User: An arginine stands out on this target, beside a hydrophobic patch spread across its helices. The target is a KRAB-A domain-containing protein 2-like sequence from Centruroides vittatus, possibly a single domain, and the binder is a 67-residue minibinder.

Target: MSVKRRFYEIMDELVASKKDNNFYLNTDKYAKCLEEVKAAKNMKKKLAVHYRHIKRYDILNVGGEEKLIAPMKEENGEISYYICYDDLFNILKETHVAVGHGGRTRMLKECNRKYKNVTVEATMIYLKLCQPCQKKQKTLKRALSSDLYFTVK

Starting binder: QQQDVRALLAAFRGYHQELARMRRAGASDEEIENYAERFLNMMDKRVDEMVARFEAREASKKGKKGQ

Predicted structure:
Amino acid sequence: MSVKRRFYEIMDELVASKKDNNFYLNTDKYAKCLEEVKAAKNMKKKLAVHYRHIKRYDILNVGGEEKLIAPMKEENGEISYYICYDDLFNILKETHVAVGHGGRTRMLKECNRKYKNVTVEATMIYLKLCQPCQKKQKTLKRALSSDLYFTVK
Amino acid sequence: QQQDVRALLAAFRGYHQELARMRRAGASDEEIENYAERFLNMMDKRVDEMVARFEAREASKKGKKGQ
Repeated sequence: MSVKRRFYEIMDELVASKKDNNFYLNTDKYAKCLEEVKAAKNMKKKLAVHYRHIKRYDILNVGGEEKLIAPMKEENGEISYYICYDDLFNILKETHVAVGHGGRTRMLKECNRKYKNVTVEATMIYLKLCQPCQKKQKTLKRALSSDLYFTVK
Repeated sequence: QQQDVRALLAAFRGYHQELARMRRAGASDEEIENYAERFLNMMDKRVDEMVARFEAREASKKGKKGQ
């Protein structure tokens, strides 16, 4: 059984056990959220529900593809993406490679910077299932980075 | 199994609440890092055990289907 399949078998139980599952957007919910945000932004007279949507979400066009993002507080701020649940494993894998197969601290910092709805528990489960990283755990005896986890999740 | 997952999620919720409290209280970056390190080190074993239980359960299901 693939590591990706094992990851989602565990994550599906976590998602099912959550009382309020607003952070895990499947493909249908992600697409619906995009349409609702677009509708709210185009509404001439906005209701409270429309303001809640545009307060929580914004849309960025990246290479002709519309992406859900957290609204930017400042023009030159970093972009924080909402991800689709089906992409979660691939995003964690790509992020782990991007930080050089770094440990938990570096992984969490990078995920928190780039993504709004990538959780600590998903990250830790991924790292436990990553066989190459399990074998490299001996080399991560250094003190953790001084950079802090500033998760909003 | 579900009880273990609920306990783990409750622990992570408490972690995020404590980080938020520390930031509001003006805790230094070092204080926040030290708390995060201690909490996540403690949780590392719990996540290991949870993953191991899931893997053992899946191996047991394959054995039962073979009978």

How does the binder sit?

Model: Its first helix lies against target Leu14, Val120 and Glu121, while its second runs from that arginine, Arg104, past Met124 and Lys128 to Ile10. All structures and outcomes here are computed, with binding judged from models rather than measured.

User: What does p.Val5Ile+p.Arg6Glu do to the binder? Val5 rests on target Leu14, and binder Arg6 has no stable partner.

Model: Predicted binding is improved, and this variant becomes the template, the base for further mutations. Ile5 still meets Leu14, while Glu6 grazes target Ser17. Extra hydrophobic bulk may help, but the mutations' effects cannot be separated.

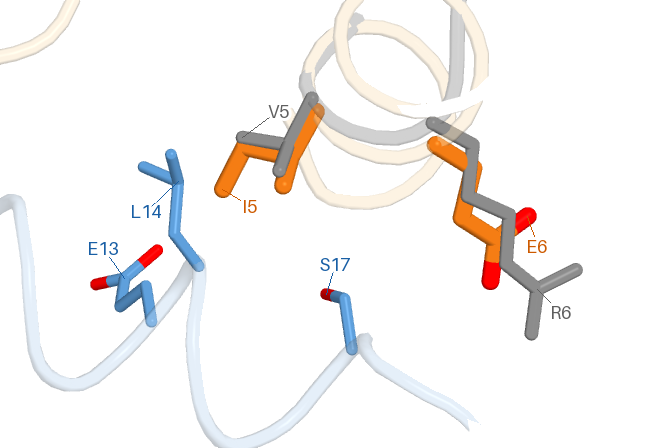
p.Val5Ile+p.Arg6Glu near target Glu13, Leu14 and Ser17, with old side chains gray, new ones orange and target residues blue. The close-ups each come from a single predicted structure, whose polar contacts are dashed; the text counts only contacts that most of the models share.

User: And p.Phe12His+p.Asn41Glu? Phe12 covers target Val120, Glu121 and Met124, and Asn41 hydrogen-bonds to Arg104.

Model: The pair is predicted to be strongly deleterious, with no reliable placement of the binder. Histidine may be too polar for that patch, though Glu41 could also be responsible.

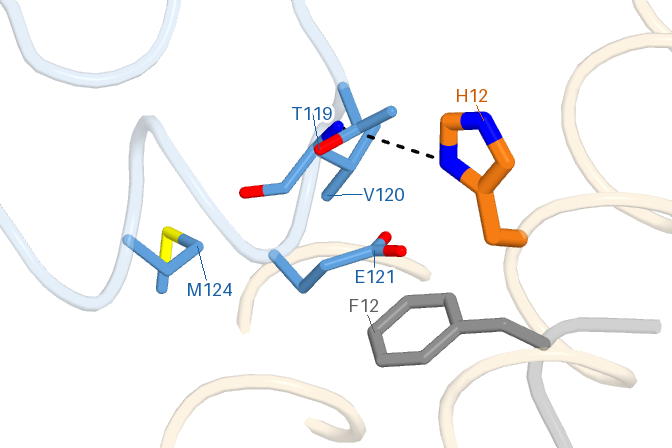
p.Phe12His beside target Val120, Glu121 and Met124.

User: In p.Asn34Ser+p.Glu37Ser, Asn34 has no lasting contact and Glu37 only brushes target Arg104 and Tyr149. What happens?

Model: Predicted binding is essentially unchanged, so the template stays. Ser34 remains free and Ser37 skims Arg104, suggesting both positions are peripheral.

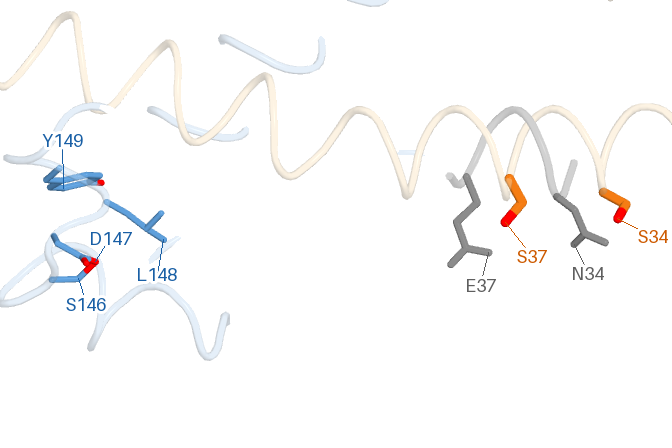
p.Asn34Ser+p.Glu37Ser with target residues Ser146 to Tyr149.

User: What about p.Leu19Glu+p.Phe54Glu? Leu19 makes no regular target contact, while Phe54 lies against target Ile10 and Glu13.

Model: This is a far poorer predicted binder, and its position is uncertain. Glu54 would swap a ring for a negative charge near target Glu9 and Glu13, while Glu19 might disturb the binder's own fold.

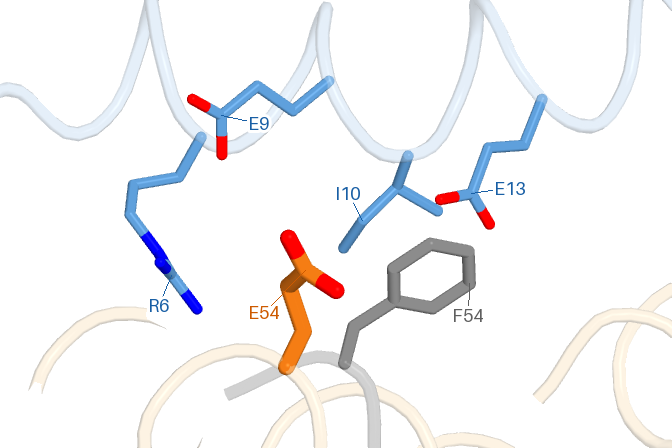
p.Phe54Glu facing target Glu9, Ile10 and Glu13.

User: How does p.Leu40Glu+p.Val47Phe fare? Leu40 leans on target Arg104 and hydrogen-bonds to it through the backbone, and Val47 sits on Met124 and Ile125.

Model: The modelled interface deteriorates sharply, leaving no trustworthy arrangement. Glutamate may suit the hydrophobic surroundings of Arg104 poorly, or phenylalanine may crowd position 47.

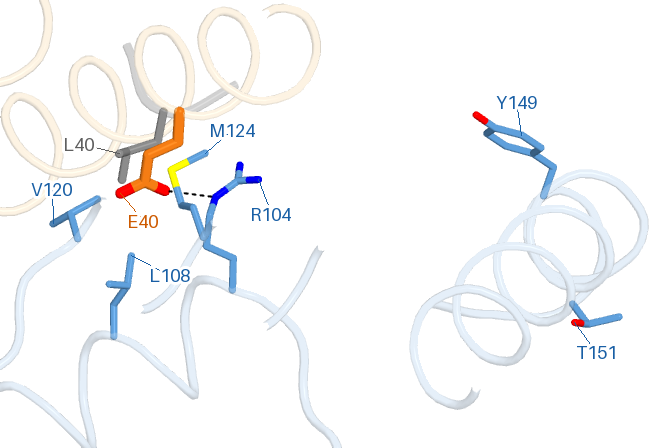
p.Leu40Glu near target Arg104, Leu108 and Met124.

User: And p.Leu40Phe+p.Phe54Gln, altering the residues against target Arg104 and Ile10?

Model: Predicted binding is greatly reduced, and no dependable complex emerges. A ring may not fit at 40, and glutamine offers Ile10 less hydrophobic surface. Either could account for it.

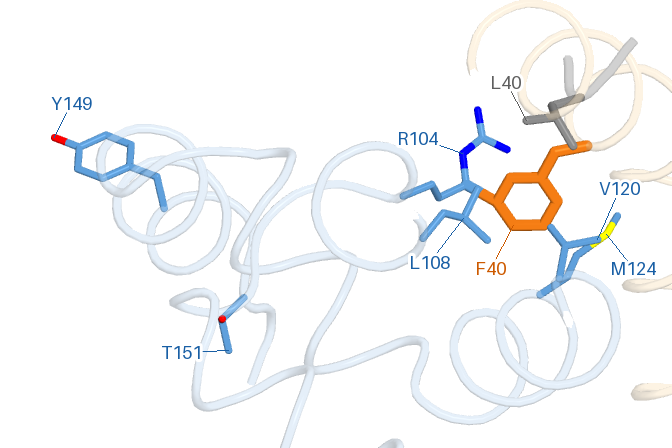
p.Leu40Phe near target Arg104, Leu108 and Val120.

User: What of p.His16Arg+p.Val51Ile? His16 hardly reaches target Val120, and Val51 contacts Ile10 and Lys128.

Model: The modelled interface improves, making this the new template. Arg16 forms a salt bridge with target Glu121, despite the like charge of Lys18 nearby. Ile51 adds Ile125 to its contacts, as binder Val47 shifts from Ile125 to Lys128. Both charge pairing and fuller packing plausibly contribute.

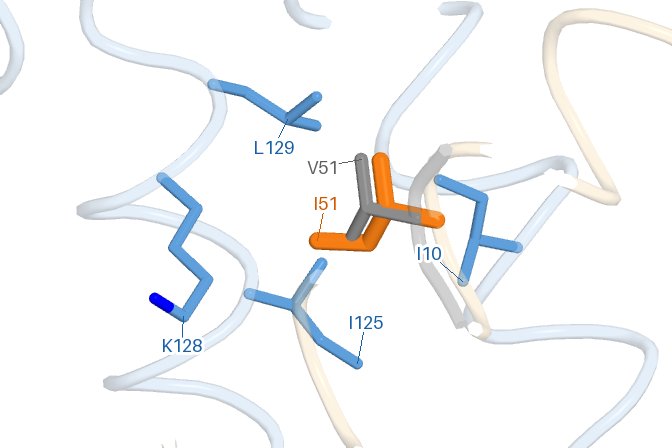
p.Val51Ile among target Ile10, Ile125, Lys128 and Leu129.

User: How about p.Asp48Ala+p.Phe54Trp? Asp48 is salt-bridged to target Lys128, and Phe54 rests on Ile10.

Model: Together they are predicted to be neutral and are not carried forward. Ala48 touches Lys128 without the bridge. Trp54 spreads over target Arg6, Glu9 and Ile10 and hydrogen-bonds to Glu13. Either both are tolerated or a gain offsets a loss.

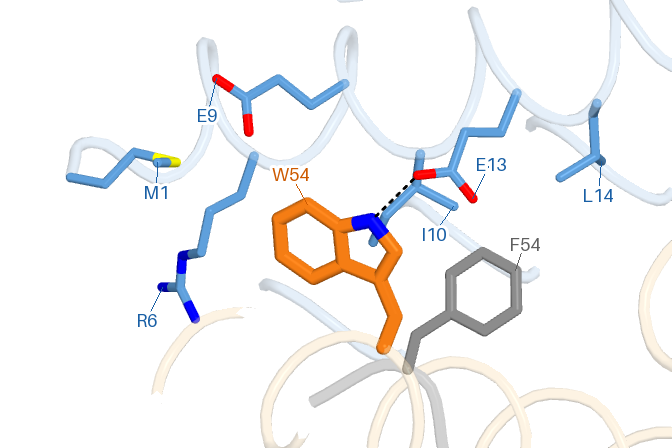
p.Phe54Trp with target Arg6, Glu9, Ile10 and Glu13.

User: And p.Asp44Ile+p.Asp48Gln? Both aspartates pair with target Lys128, and Asp44 also pairs with Arg104.

Model: Predicted binding is severely reduced, with no credible docking. Since the Ala48 variant manages without its bridge, losing Asp44 between two positive side chains is the likelier cause, though it is not tested alone.

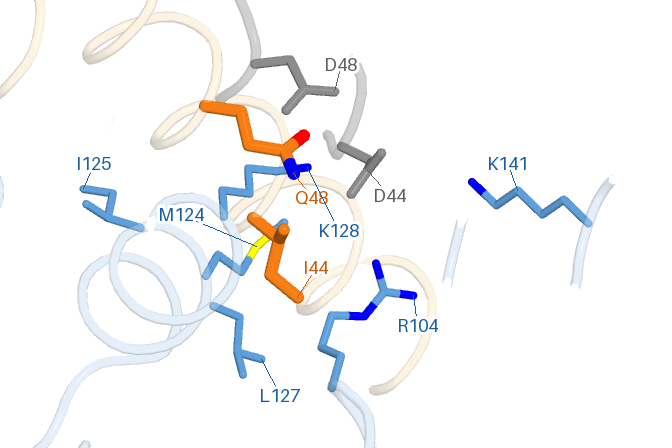
p.Asp44Ile+p.Asp48Gln laid onto the template's pose, near target Arg104 and Lys128.

User: What comes of p.Glu37Thr+p.Met50Leu? Glu37 grazes target Arg104, while Met50 reaches Ile10, Leu14 and Ile125.

Model: The modelled interface is about as good as before, and the template stands. Thr37 stays marginal and Leu50 only skims methionine's partners. New contacts from binder Val47 to target Ile125 and binder Ile51 to target Leu129 may compensate.

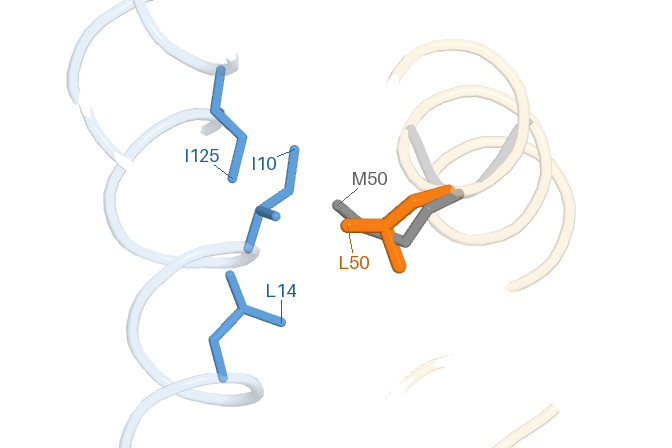
p.Met50Leu facing target Ile10, Leu14 and Ile125.

User: What about p.Val47Ile+p.Asp48Pro? Val47 touches target Met124 and Lys128, and Asp48 bridges to that lysine.

Model: The combination is predicted to be beneficial and becomes the template. Ile47 reaches Ile125 as well, Pro48 rests against Lys128, and binder Met43 now meets Met124, although Phe12 loses it. Better hydrophobic filling may outweigh the lost bridge. Proline usually strains a helix, and its own contribution is unclear.

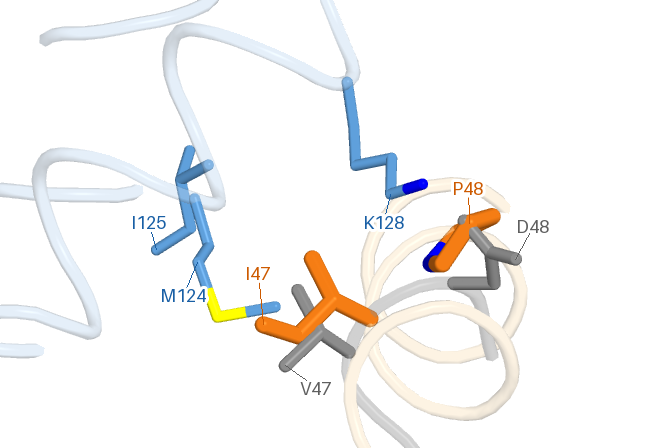
p.Val47Ile+p.Asp48Pro against target Met124, Ile125 and Lys128.

User: And p.Leu40Ile+p.Glu55Lys? Leu40 holds target Arg104, and Glu55 is salt-bridged to target Arg6.

Model: It is a much poorer predicted binder. Ile40 contacts Arg104, Leu108 and Met124 but loses the backbone hydrogen bond, and Lys55 scarcely meets Arg6. The binder shifts, taking Ile5 and Leu9 off target Leu14. The charge reversal or the altered branching could be responsible.

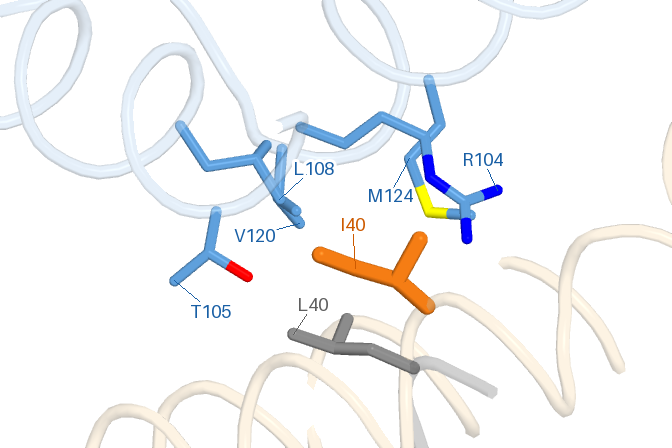
p.Leu40Ile near target Arg104, Leu108 and Met124.

User: How does p.Phe12Leu+p.Glu55Gln do? Phe12 lies on target Val120 and Glu121, and Glu55 pairs with target Arg6.

Model: Predicted binding is heavily reduced, and the binder cannot be placed with confidence. Leucine lacks the broad ring and glutamine lacks the charge, so either loss may matter.

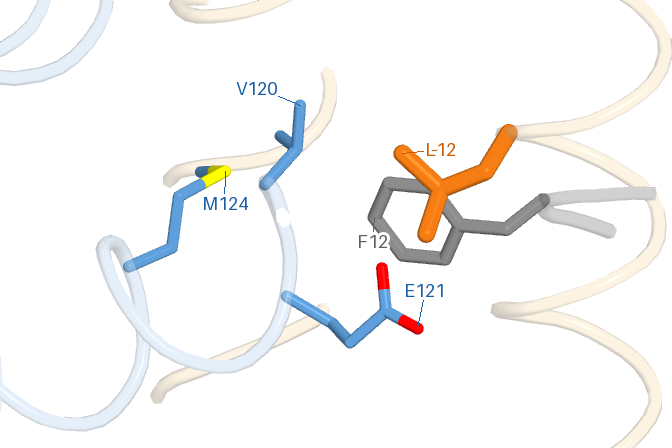
p.Phe12Leu beside target Val120, Glu121 and Met124.

User: And p.Phe12Ile+p.Arg16Lys, where both original residues meet target Glu121 and Phe12 also covers Val120?

Model: The modelled interface deteriorates markedly. Ile12 keeps both partners, but Lys16 finds no lasting contact, and binder Asp44 and Ile47 stop packing against target Lys128. Arginine's reach may be needed for the bridge, and isoleucine may replace the ring poorly.

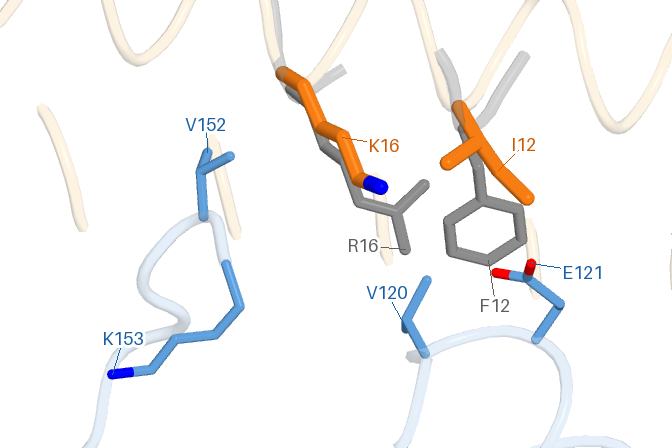
p.Phe12Ile+p.Arg16Lys near target Val120 and Glu121, with the old binder laid onto the new pose.

User: What about p.Met50Leu+p.Ile51Gly? Both original residues touch target Ile10, with Met50 also on Ile125 and Ile51 on Leu129.

Model: This is predicted to be highly deleterious, with no convincing binding mode. Leu50 is tolerated in an earlier variant, so suspicion falls on glycine, which would leave a cavity and loosen the helix.

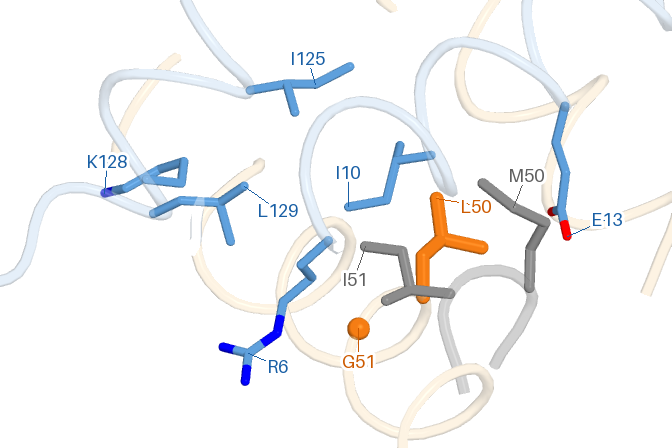
p.Met50Leu+p.Ile51Gly with target Ile10, Ile125 and Leu129.

User: And p.Ile47Met+p.Met50Arg? Ile47 spans target Met124, Ile125 and Lys128, next to Met50 on Ile10 and Ile125.

Model: The result is a far weaker predicted binder, in a shifted position. Met47 keeps Met124 and Ile125, but Arg50 has no stable partner and binder Ile51 leaves target Leu129. A charge probably suits this hydrophobic patch badly, although Met47 may contribute.

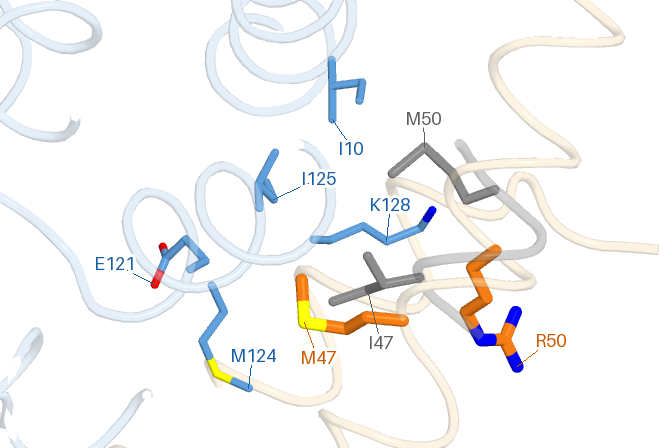
p.Ile47Met+p.Met50Arg near target Ile10, Met124 and Ile125.

User: What does p.Met43Val+p.Ile51Tyr do? Met43 contacts target Met124, and Ile51 contacts Ile10 and Leu129.

Model: Predicted binding is drastically reduced, and the models give no assured placement. Tyrosine may overfill the space at 51, or valine may fall short of Met124.

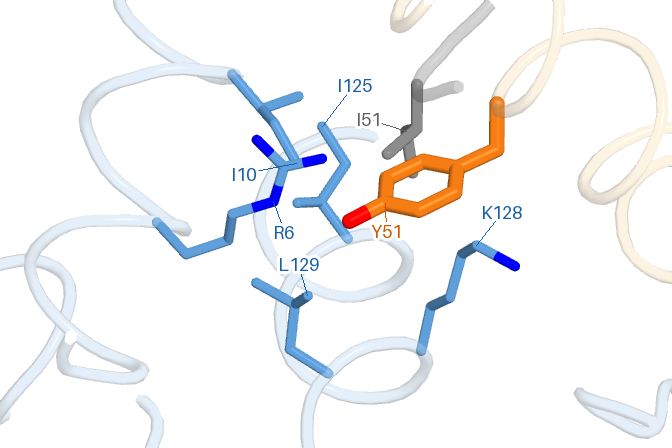
p.Ile51Tyr among target Ile10, Ile125 and Leu129.

User: Which design comes out best overall?

Model: The template carrying p.Val5Ile+p.Arg6Glu+p.His16Arg+p.Val47Ile+p.Asp48Pro+p.Val51Ile. It is a far better predicted binder than the start, and its interface is modelled with confidence.

Final binder: QQQDIEALLAAFRGYRQELARMRRAGASDEEIENYAERFLNMMDKRIPEMIARFEAREASKKGKKGQ

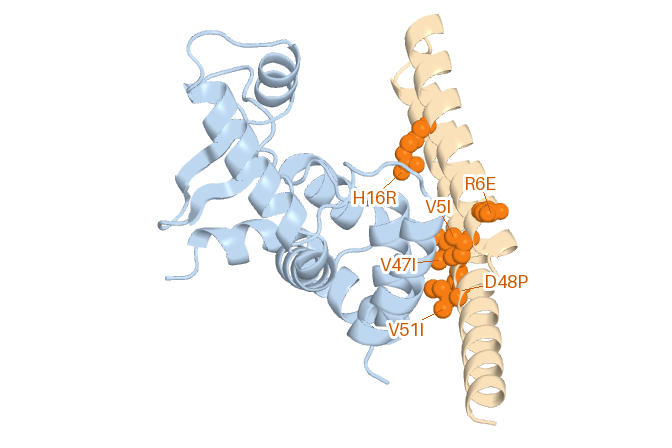
The final complex, with the target pale blue, the binder pale orange and side chains that differ from the start as orange spheres.

User: So what does this target want from a binder?

Model: The predictions favor a hydrophobic center edged by matched charges, though paired mutations leave individual roles inferred. Isoleucines at binder positions 47 and 51, with methionine or leucine at 50, cover target Ile10, Met124, Ile125 and Leu129. Binder Ile5 and Leu9 cover target Leu14. Aromatic rings are favored at 12, against target Val120, and at 54, against Ile10, with leucine at 40 beside Arg104.

Around the edge, the models favor binder Asp44 between target Arg104 and Lys128, binder Arg16 opposite Glu121, and binder Glu55 opposite target Arg6. Positions 34 and 37 appear forgiving, and 48 needs no charge. The predictions argue against charged or polar replacements at 12, 40, 50 and 54, glycine at 51, large rings at 40, 47 or 51, and removing the charges at 44 and 55.